A binder for this site on ADP-ribosylation/crystallin J1, from Pseudomonadota, faces a mixed chemical problem. Aromatic and aliphatic side chains lie among charges, amides and exposed loop backbone. Covering nonpolar surface releases water favorably, but covering a polar group costs energy unless it finds a new partner.

The target sequence is: MKLYRPTGQKELALVAQNGWTAWPPRLPDQPIFYPVMTFAYAEKIARDWNSVLPAPDNLGFVTKFEISEETAARYPVELAGGKDHAELWVPAEELDAFNAGIIGKIEVVARYKDGAFIDEA

The starting design, a helical minibinder of 73 residues, is: SKRLERFLKVFRKYAREAKKKLEKKGEFTLDELIKKMVELNPEVREKYEDEYYNSFDVFKYMLIVAYELLKNR

Computed backbone of the complex, before any changes:
């Protein structure tokens, strides 16, 4: 199953430090990790939310990664924010097992700064 | 956690205020409600950003409370 995640510079740096194979642990008030199912959802957030933060945090990224079908079967698709916000809900205590189900590496597939697409990979 | 509960309480307040403003102008979308929440309370982008690796959770929490408000009207 292919998944996306909109992210900022801070989380992306931790992913890179880990070797592009795992998402970092959640903080105590982040009980759920939210991978999203569409590029369009991830793009909206990376472009219109992450990339318009005050400098130096004014970068947004769309990431793409793949999970095993066994891992995917554990998490029903959630539409809590409506049909345009299809996502999985991964409990924070299950994130280590979810990360073990990632196939290959997490890839950056789009970058944004100040609400604008950046054409470099 | 107590921090998350207070966070959601604040966002529910923002959502109600934003809904009242938008209702005076007619119908509005979920996205318009979230944009109005941020417009009326601009500190939401800065105040909560440093406590998360990715401010997407802040957006998710706003989305959840806004969707609940419109769904349960």
């Amino acid at each position: 199953m292919k998944l996306y995640r909109p992210t900022g510079q801070k989380e992306l740096a931790l992913v890179a430090q880990n070797g592009w194979t795992a998402w970092p642990p959640r903080l105590p008030d982040q009980p759920i990790f939210y991978p999203v199912m569409t590029f369009a959802y991830a793009e909206k957030i990376a472009r219109d939310w992450n990339s318009v933060l005050p400098a130096p945090d004014n970068l947004g990224f769309v990431t793409k990664f793949e999970i095993s079908e066994e891992t995917a079967a554990r998490y029903p698709v959630e539409l809590a924010g409506g049909k345009d916000h299809a996502e999985l809900w991964v409990p924070a205590e299950e994130l280590d097992a979810f990360n073990a189900g990632i196939i290959g590496k997490i890839e950056v597939v789009a970058r944004y700064k100040d609400g604008a697409f950046i054409d470099e990979a | 956690s107590k921090r998350l509960e207070r966070f959601l309480k604040v966002f529910r307040k923002y959502a109600r205020e934003a809904k009242k403003k938008l209702e005076k102008k007619g119908e509005f979308t979920l996205d318009e409600l979230i944009k109005k929440m941020v417009e009326l309370n601009p500190e939401v982008r800065e105040k909560y950003e440093d406590e998360y690796y990715n401010s997407f959770d802040v957006f998710k929490y706003m989305l959840i409370v806004a969707y609940e408000l419109l769904k349960n009207r």

All structures and binding effects here are computed, not measured in a laboratory. Each step mutates the incumbent, the best design so far, and is compared with it.

## Step 1: position 60

Mutating K to I at position 60, in helix 4, is predicted to strengthen binding. The lysine lies against target Y34 and forms a salt bridge with target E87, while isoleucine keeps only the ring contact. Elsewhere, binder L4 reaches target W89, binder I64 meets target A80, and binder D57 pairs with target R26. A nonpolar neighbor probably suits the ring better than a charge does. This variant becomes the incumbent.

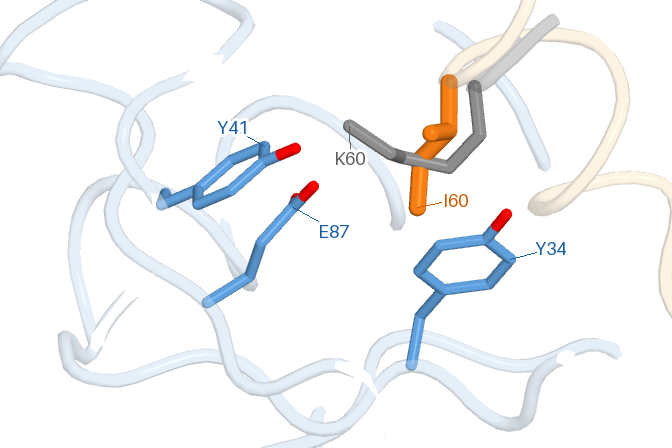
K to I at position 60, with the old side chain gray, the new one orange, and target Y34, Y41 and E87 blue. Throughout, dashed lines are the polar contacts of just the one model drawn; the description keeps to bonds found in a majority of the models.

## Step 2: position 57

With D to P at position 57, predicted binding is reduced. This helix 4 aspartate pairs with target R26 and rests on target Y34, whereas proline only grazes target Q30 and Y34. Proline removes the charge and, lacking a backbone NH, may also disturb the helix.

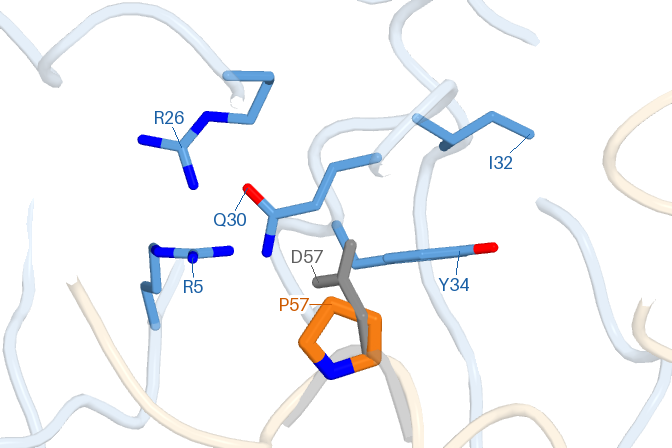
D to P at position 57, near target R26, Q30 and Y34.

## Step 3: position 57

D to W at position 57 is predicted to weaken binding greatly. No reliable bound arrangement emerges, so the new contacts are unknown. Tryptophan cannot replace the salt bridge to target R26 and may be too bulky here.

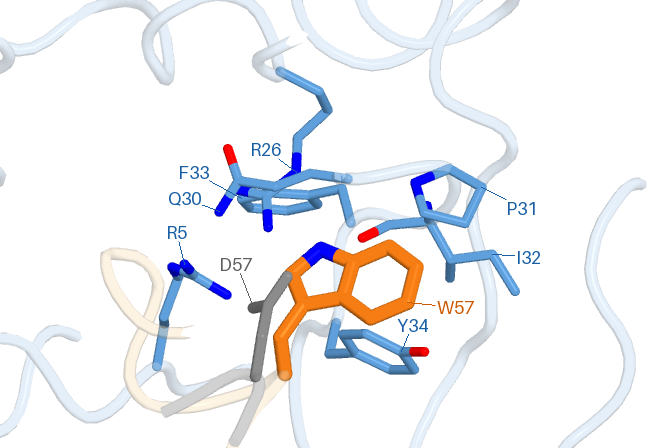
D to W at position 57, overlaid on the incumbent's pose beside target R26, Q30 and Y34.

## Step 4: position 3

R to W at position 3, in helix 1, leaves predicted binding essentially unchanged. Both side chains touch target P31, but only arginine hydrogen-bonds to the backbone of target P28. That bond appears dispensable, though the incumbent keeps its arginine.

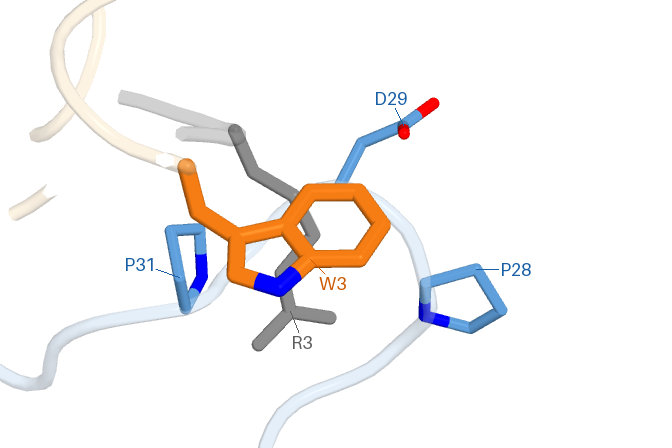
R to W at position 3, beside target P28, D29 and P31.

## Step 5: position 49

After E to T at position 49, in helix 3, the modelled interaction is about as strong as before. Glutamate lies against the target's L53 and D57, which threonine hardly reaches. The salt bridge from binder D50 to target K10 also disappears, while binder L63 gains contact with target Y41. These changes seem minor or offsetting, and the mutation is not kept.

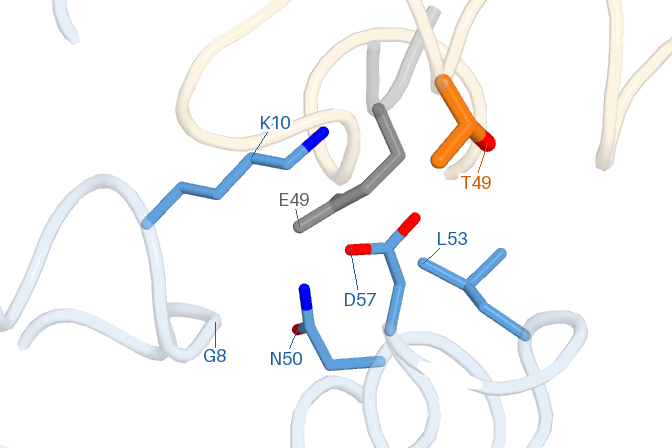
E to T at position 49, near target K10, L53 and D57.

## Step 6: position 49

Predicted binding is also about unchanged by E to G at position 49. Glycine makes no lasting target contact, and packing shifts around binder V38, F56 and F59. With step 5, this suggests that the glutamate contributes little. The incumbent stands.

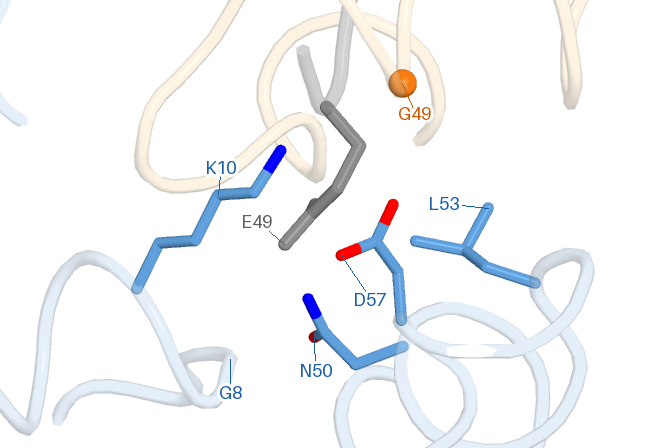
E to G at position 49, near target K10, L53 and D57.

## Step 7: positions 3 and 57

Combining R to W at position 3 with D to K at position 57 is predicted to diminish binding sharply. The variant has no dependable placement on the target. Since the tryptophan alone is neutral in step 4, the lysine is the likely cause: it puts a positive charge where aspartate pairs with the positive target R26.

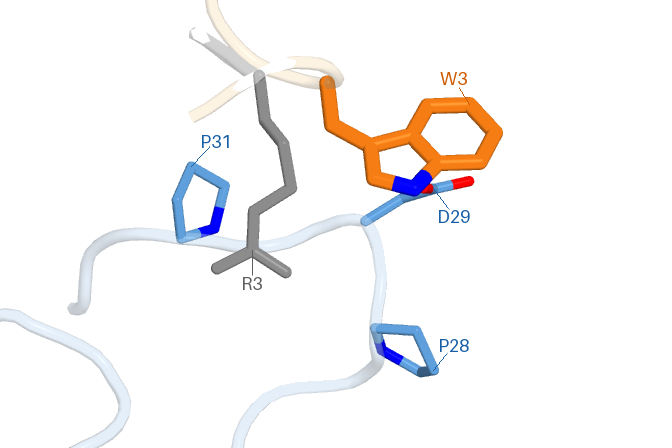
R to W at position 3, overlaid on the incumbent's pose beside target P28, D29 and P31.

## Step 8: position 58

With V to F at position 58, in helix 4, the modelled interaction gets weaker. Valine sits against target W49, but phenylalanine finds no stable target contact. The larger ring probably fits poorly, so extra nonpolar surface brings no extra packing.

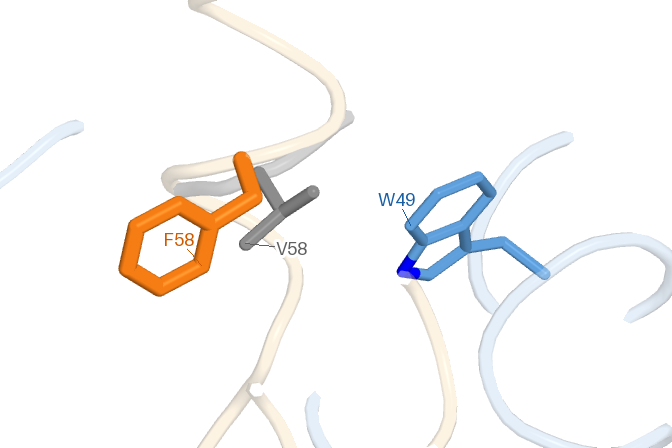
V to F at position 58, beside target W49.

## Step 9: position 7

F to I at position 7, in helix 1, is predicted to boost binding. Phenylalanine lies against the charged target D29, whereas isoleucine meets target P31. Proline's hydrocarbon ring is plausibly the better partner for a nonpolar side chain. The mutation is carried forward.

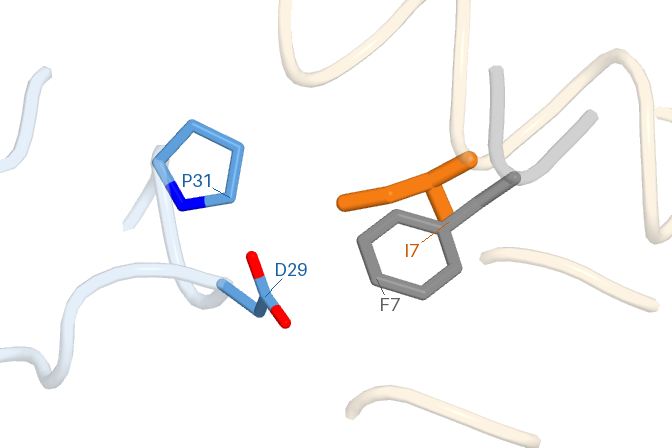
F to I at position 7, beside target D29 and P31.

## Step 10: position 54

Changing N to S at position 54 greatly reduces predicted binding. From the loop before helix 4, asparagine hydrogen-bonds to target T7, E11 and N50 and to the backbone of target P6. Serine merely touches E11. An amide can donate and accept hydrogen bonds in several directions, and the shorter hydroxyl apparently cannot span this network.

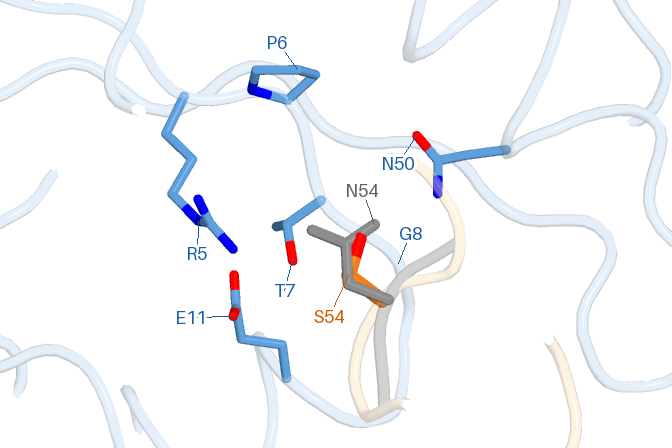
N to S at position 54, among target P6, T7, E11 and N50.

## Step 11: positions 57 and 63

Together, D to Q at position 57 and L to Q at position 63 make the modelled interaction much weaker. Binder Q57 loses the salt bridge to target R26 but bonds to the backbone of target I32. Binder Q63, further along helix 4, keeps leucine's contacts with target G81 and H85 and adds hydrogen bonds to target Y41 and H85. The new bonds may not repay the lost charge pair or the burial of polar groups, but neither mutation is tested alone.

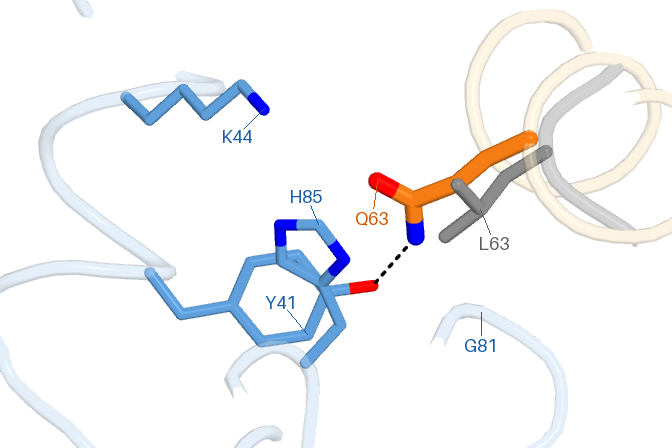
L to Q at position 63, among target Y41, G81 and H85.

## Step 12: positions 49 and 51

With E to I at position 49 and E to K at position 51, both in helix 3, predicted binding is improved. Position 49 moves from the target's L53 and like-charged D57 to target W49, which binder S55 and M62 now also pack against. Position 51 only brushes target L27 before and after, and binder I7 loses its contact with target P31. Better packing and less repulsion are plausible reasons, though the credit cannot be divided. Both mutations join the incumbent.

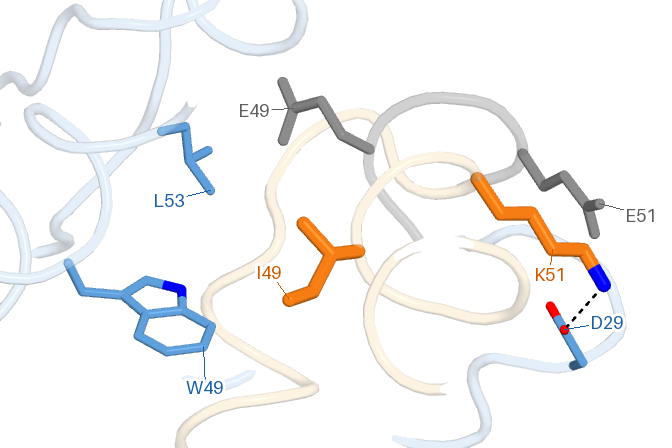
E to I at position 49 and E to K at position 51, with the old binder overlaid on the new pose, near target D29, W49 and L53.

## Step 13: position 55

S to D at position 55, at the start of helix 4, has little effect on predicted binding. Aspartate preserves serine's packing and hydrogen bonds with target W49, so either small polar residue seems to serve. Serine stays.

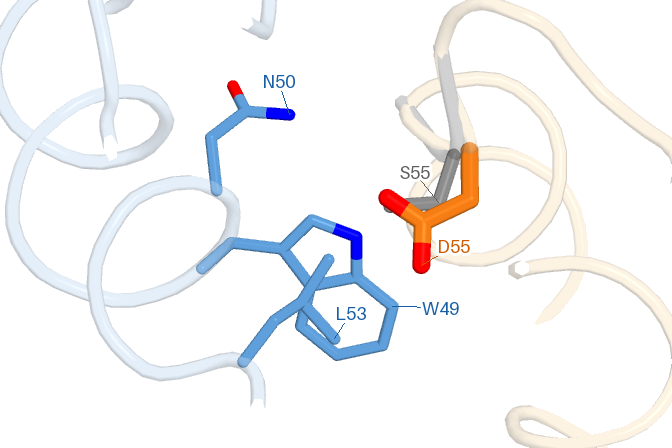
S to D at position 55, beside target W49, N50 and L53.

## Step 14: positions 4 and 59

L to K at position 4 with F to L at position 59 is predicted to weaken binding severely. In the incumbent, L4 in helix 1 touches target W89, and F59 in helix 4 covers target I45 and W49. The variant yields no trustworthy complex. A charge beside W89, a smaller side chain over I45, or both could be responsible.

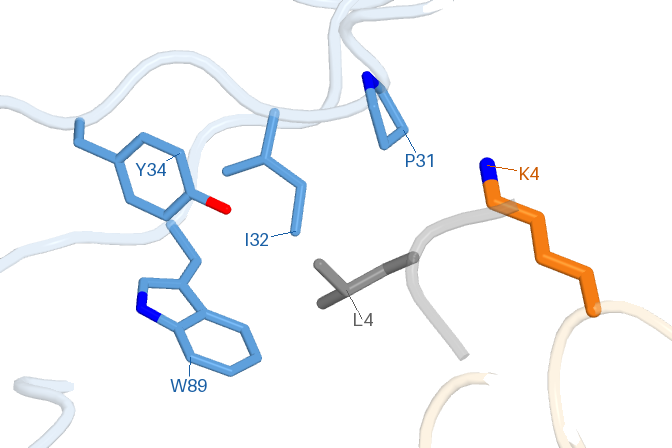
L to K at position 4, overlaid on the incumbent's pose near target P31, Y34 and W89.

## Step 15: position 38

After V to R at position 38, in helix 2, predicted binding is greatly reduced. Valine rests on target W49, while the arginine variant cannot be placed with confidence. A long, charged side chain probably disrupts the nonpolar cluster around that ring.

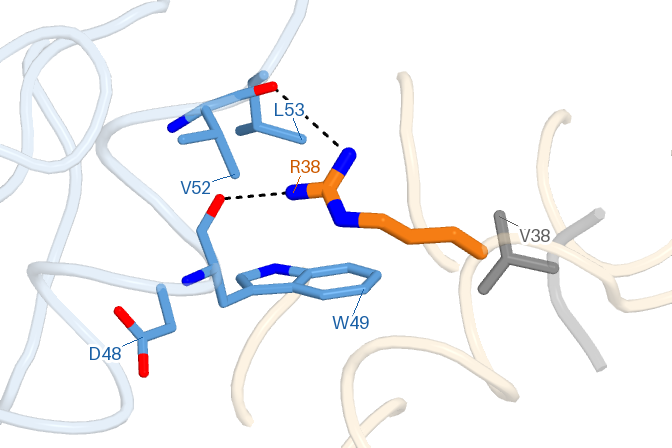
V to R at position 38, near target D48, W49, V52 and L53.

## Step 16: position 45

R to V at position 45, in helix 3, leaves the modelled interaction much as it is. Arginine touches target P54, while valine only skims target W49. The arginine's contact seems to matter little, and the mutation is not adopted.

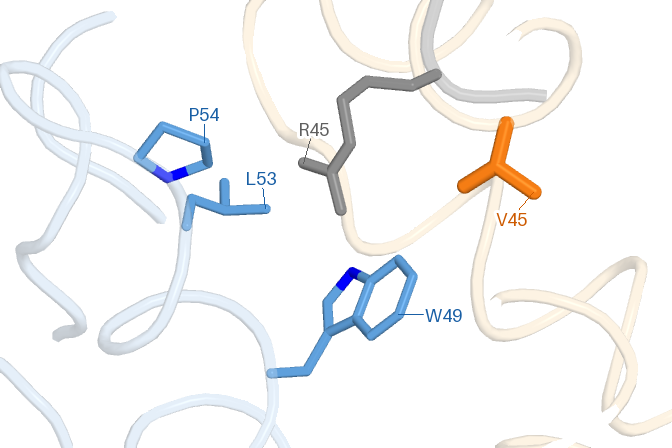
R to V at position 45, near target W49, L53 and P54.

## Step 17: positions 55 and 60

Pairing S to F at position 55 with I to Y at position 60 is predicted to diminish binding greatly. Binder F55 touches target W49 and L53 but loses serine's hydrogen bonds to W49. Binder Y60 keeps the contact with target Y34 and adds packing and hydrogen bonds with target E87 and W89. The lost bonds or the added bulk may outweigh these gains, but the mutations' effects cannot be separated.

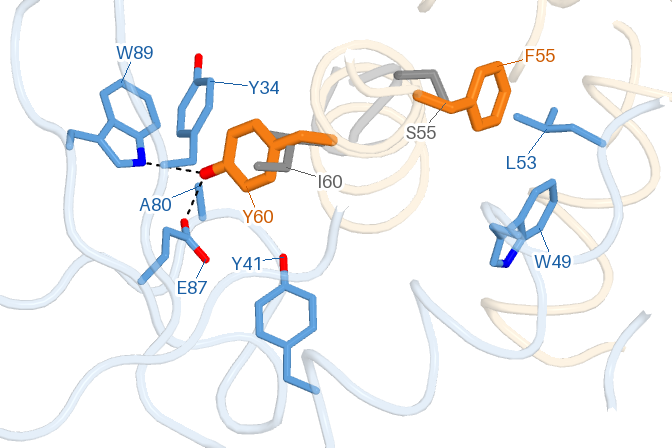
S to F at position 55 and I to Y at position 60, among target Y34, W49, L53, E87 and W89.

## Step 18: position 60

With I to K at position 60, the modelled interaction gets much weaker. This reversal of step 1 restores the salt bridge to target E87 and removes the contact between binder I64 and target A80. Both steps suggest that the salt bridge does not repay the cost of stripping water from lysine beside target Y34.

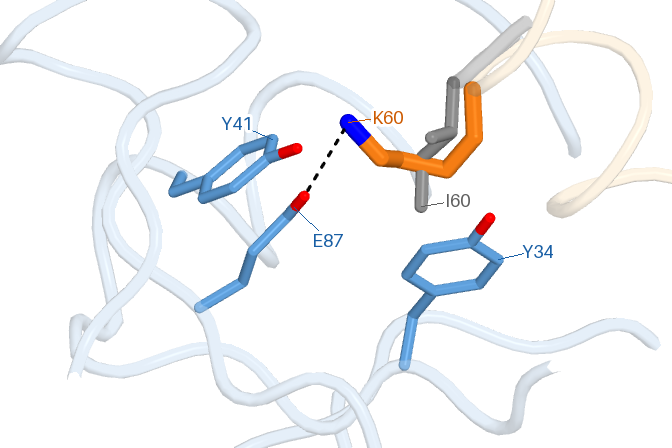
I to K at position 60, beside target Y34, Y41 and E87.

## Step 19: positions 45 and 59

R to H at position 45 with F to A at position 59 sharply reduces predicted binding. No credible bound structure results. Position 45 tolerates valine, so suspicion falls on losing the ring that covers target I45 and W49, although an effect of histidine is not excluded.

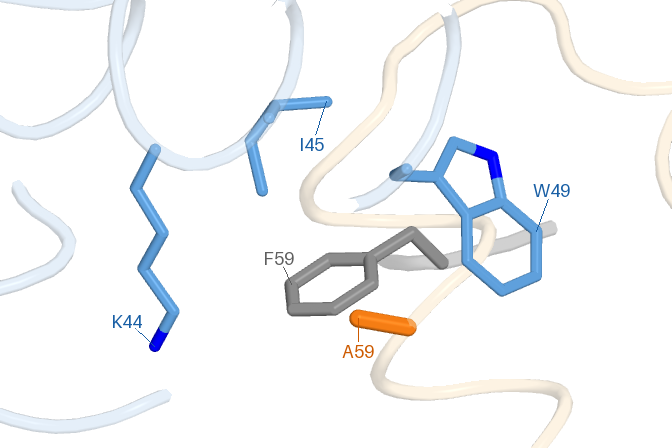
F to A at position 59, overlaid on the incumbent's pose beside target K44, I45 and W49.

## What the target wants

The best design carries F to I at position 7, E to I at position 49, E to K at position 51 and K to I at position 60. Its complex is modelled with confidence, and its predicted binding is greatly improved over the start.

Its sequence is: SKRLERILKVFRKYAREAKKKLEKKGEFTLDELIKKMVELNPEVREKYIDKYYNSFDVFIYMLIVAYELLKNR

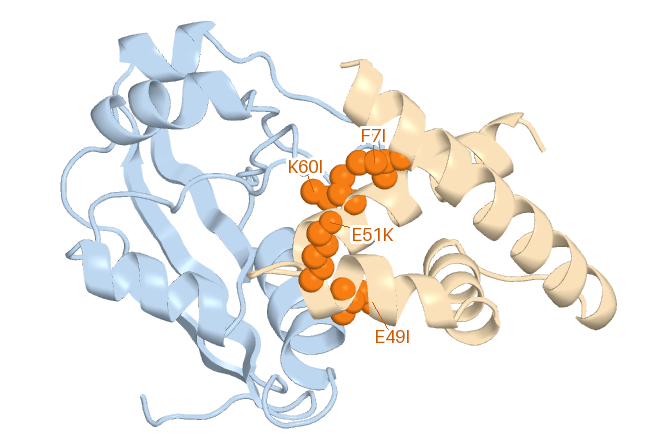
The final complex, with the target pale blue, the binder pale orange, and side chains that differ from the start as orange spheres.

The predictions favor an interface built on helix 4 and the loop before it. Its polar anchors are an asparagine at binder position 54, bonded to target P6, T7, E11 and N50, and an aspartate at position 57, paired with target R26. A small polar residue, serine or aspartate, suits position 55.

Around these anchors, the predictions favor fitted nonpolar side chains: valine at 38 and 58 and, on the evidence of paired mutations only, phenylalanine at 59 and leucine at 4 and 63. Isoleucine is preferred at 60, against target Y34, and at 7, although the final contacts do not explain the latter. Isoleucine at 49 and lysine at 51 are favored as a pair, while positions 3 and 45 tolerate the single mutations tried.

The changes to avoid, by these predictions, are a positive charge at 38, 57 or 60, a bulky ring at 57 or 58, and the loss of either polar anchor. An added salt bridge or hydrogen bond is no guarantee of stronger predicted binding, particularly where it replaces a nonpolar side chain that already fits.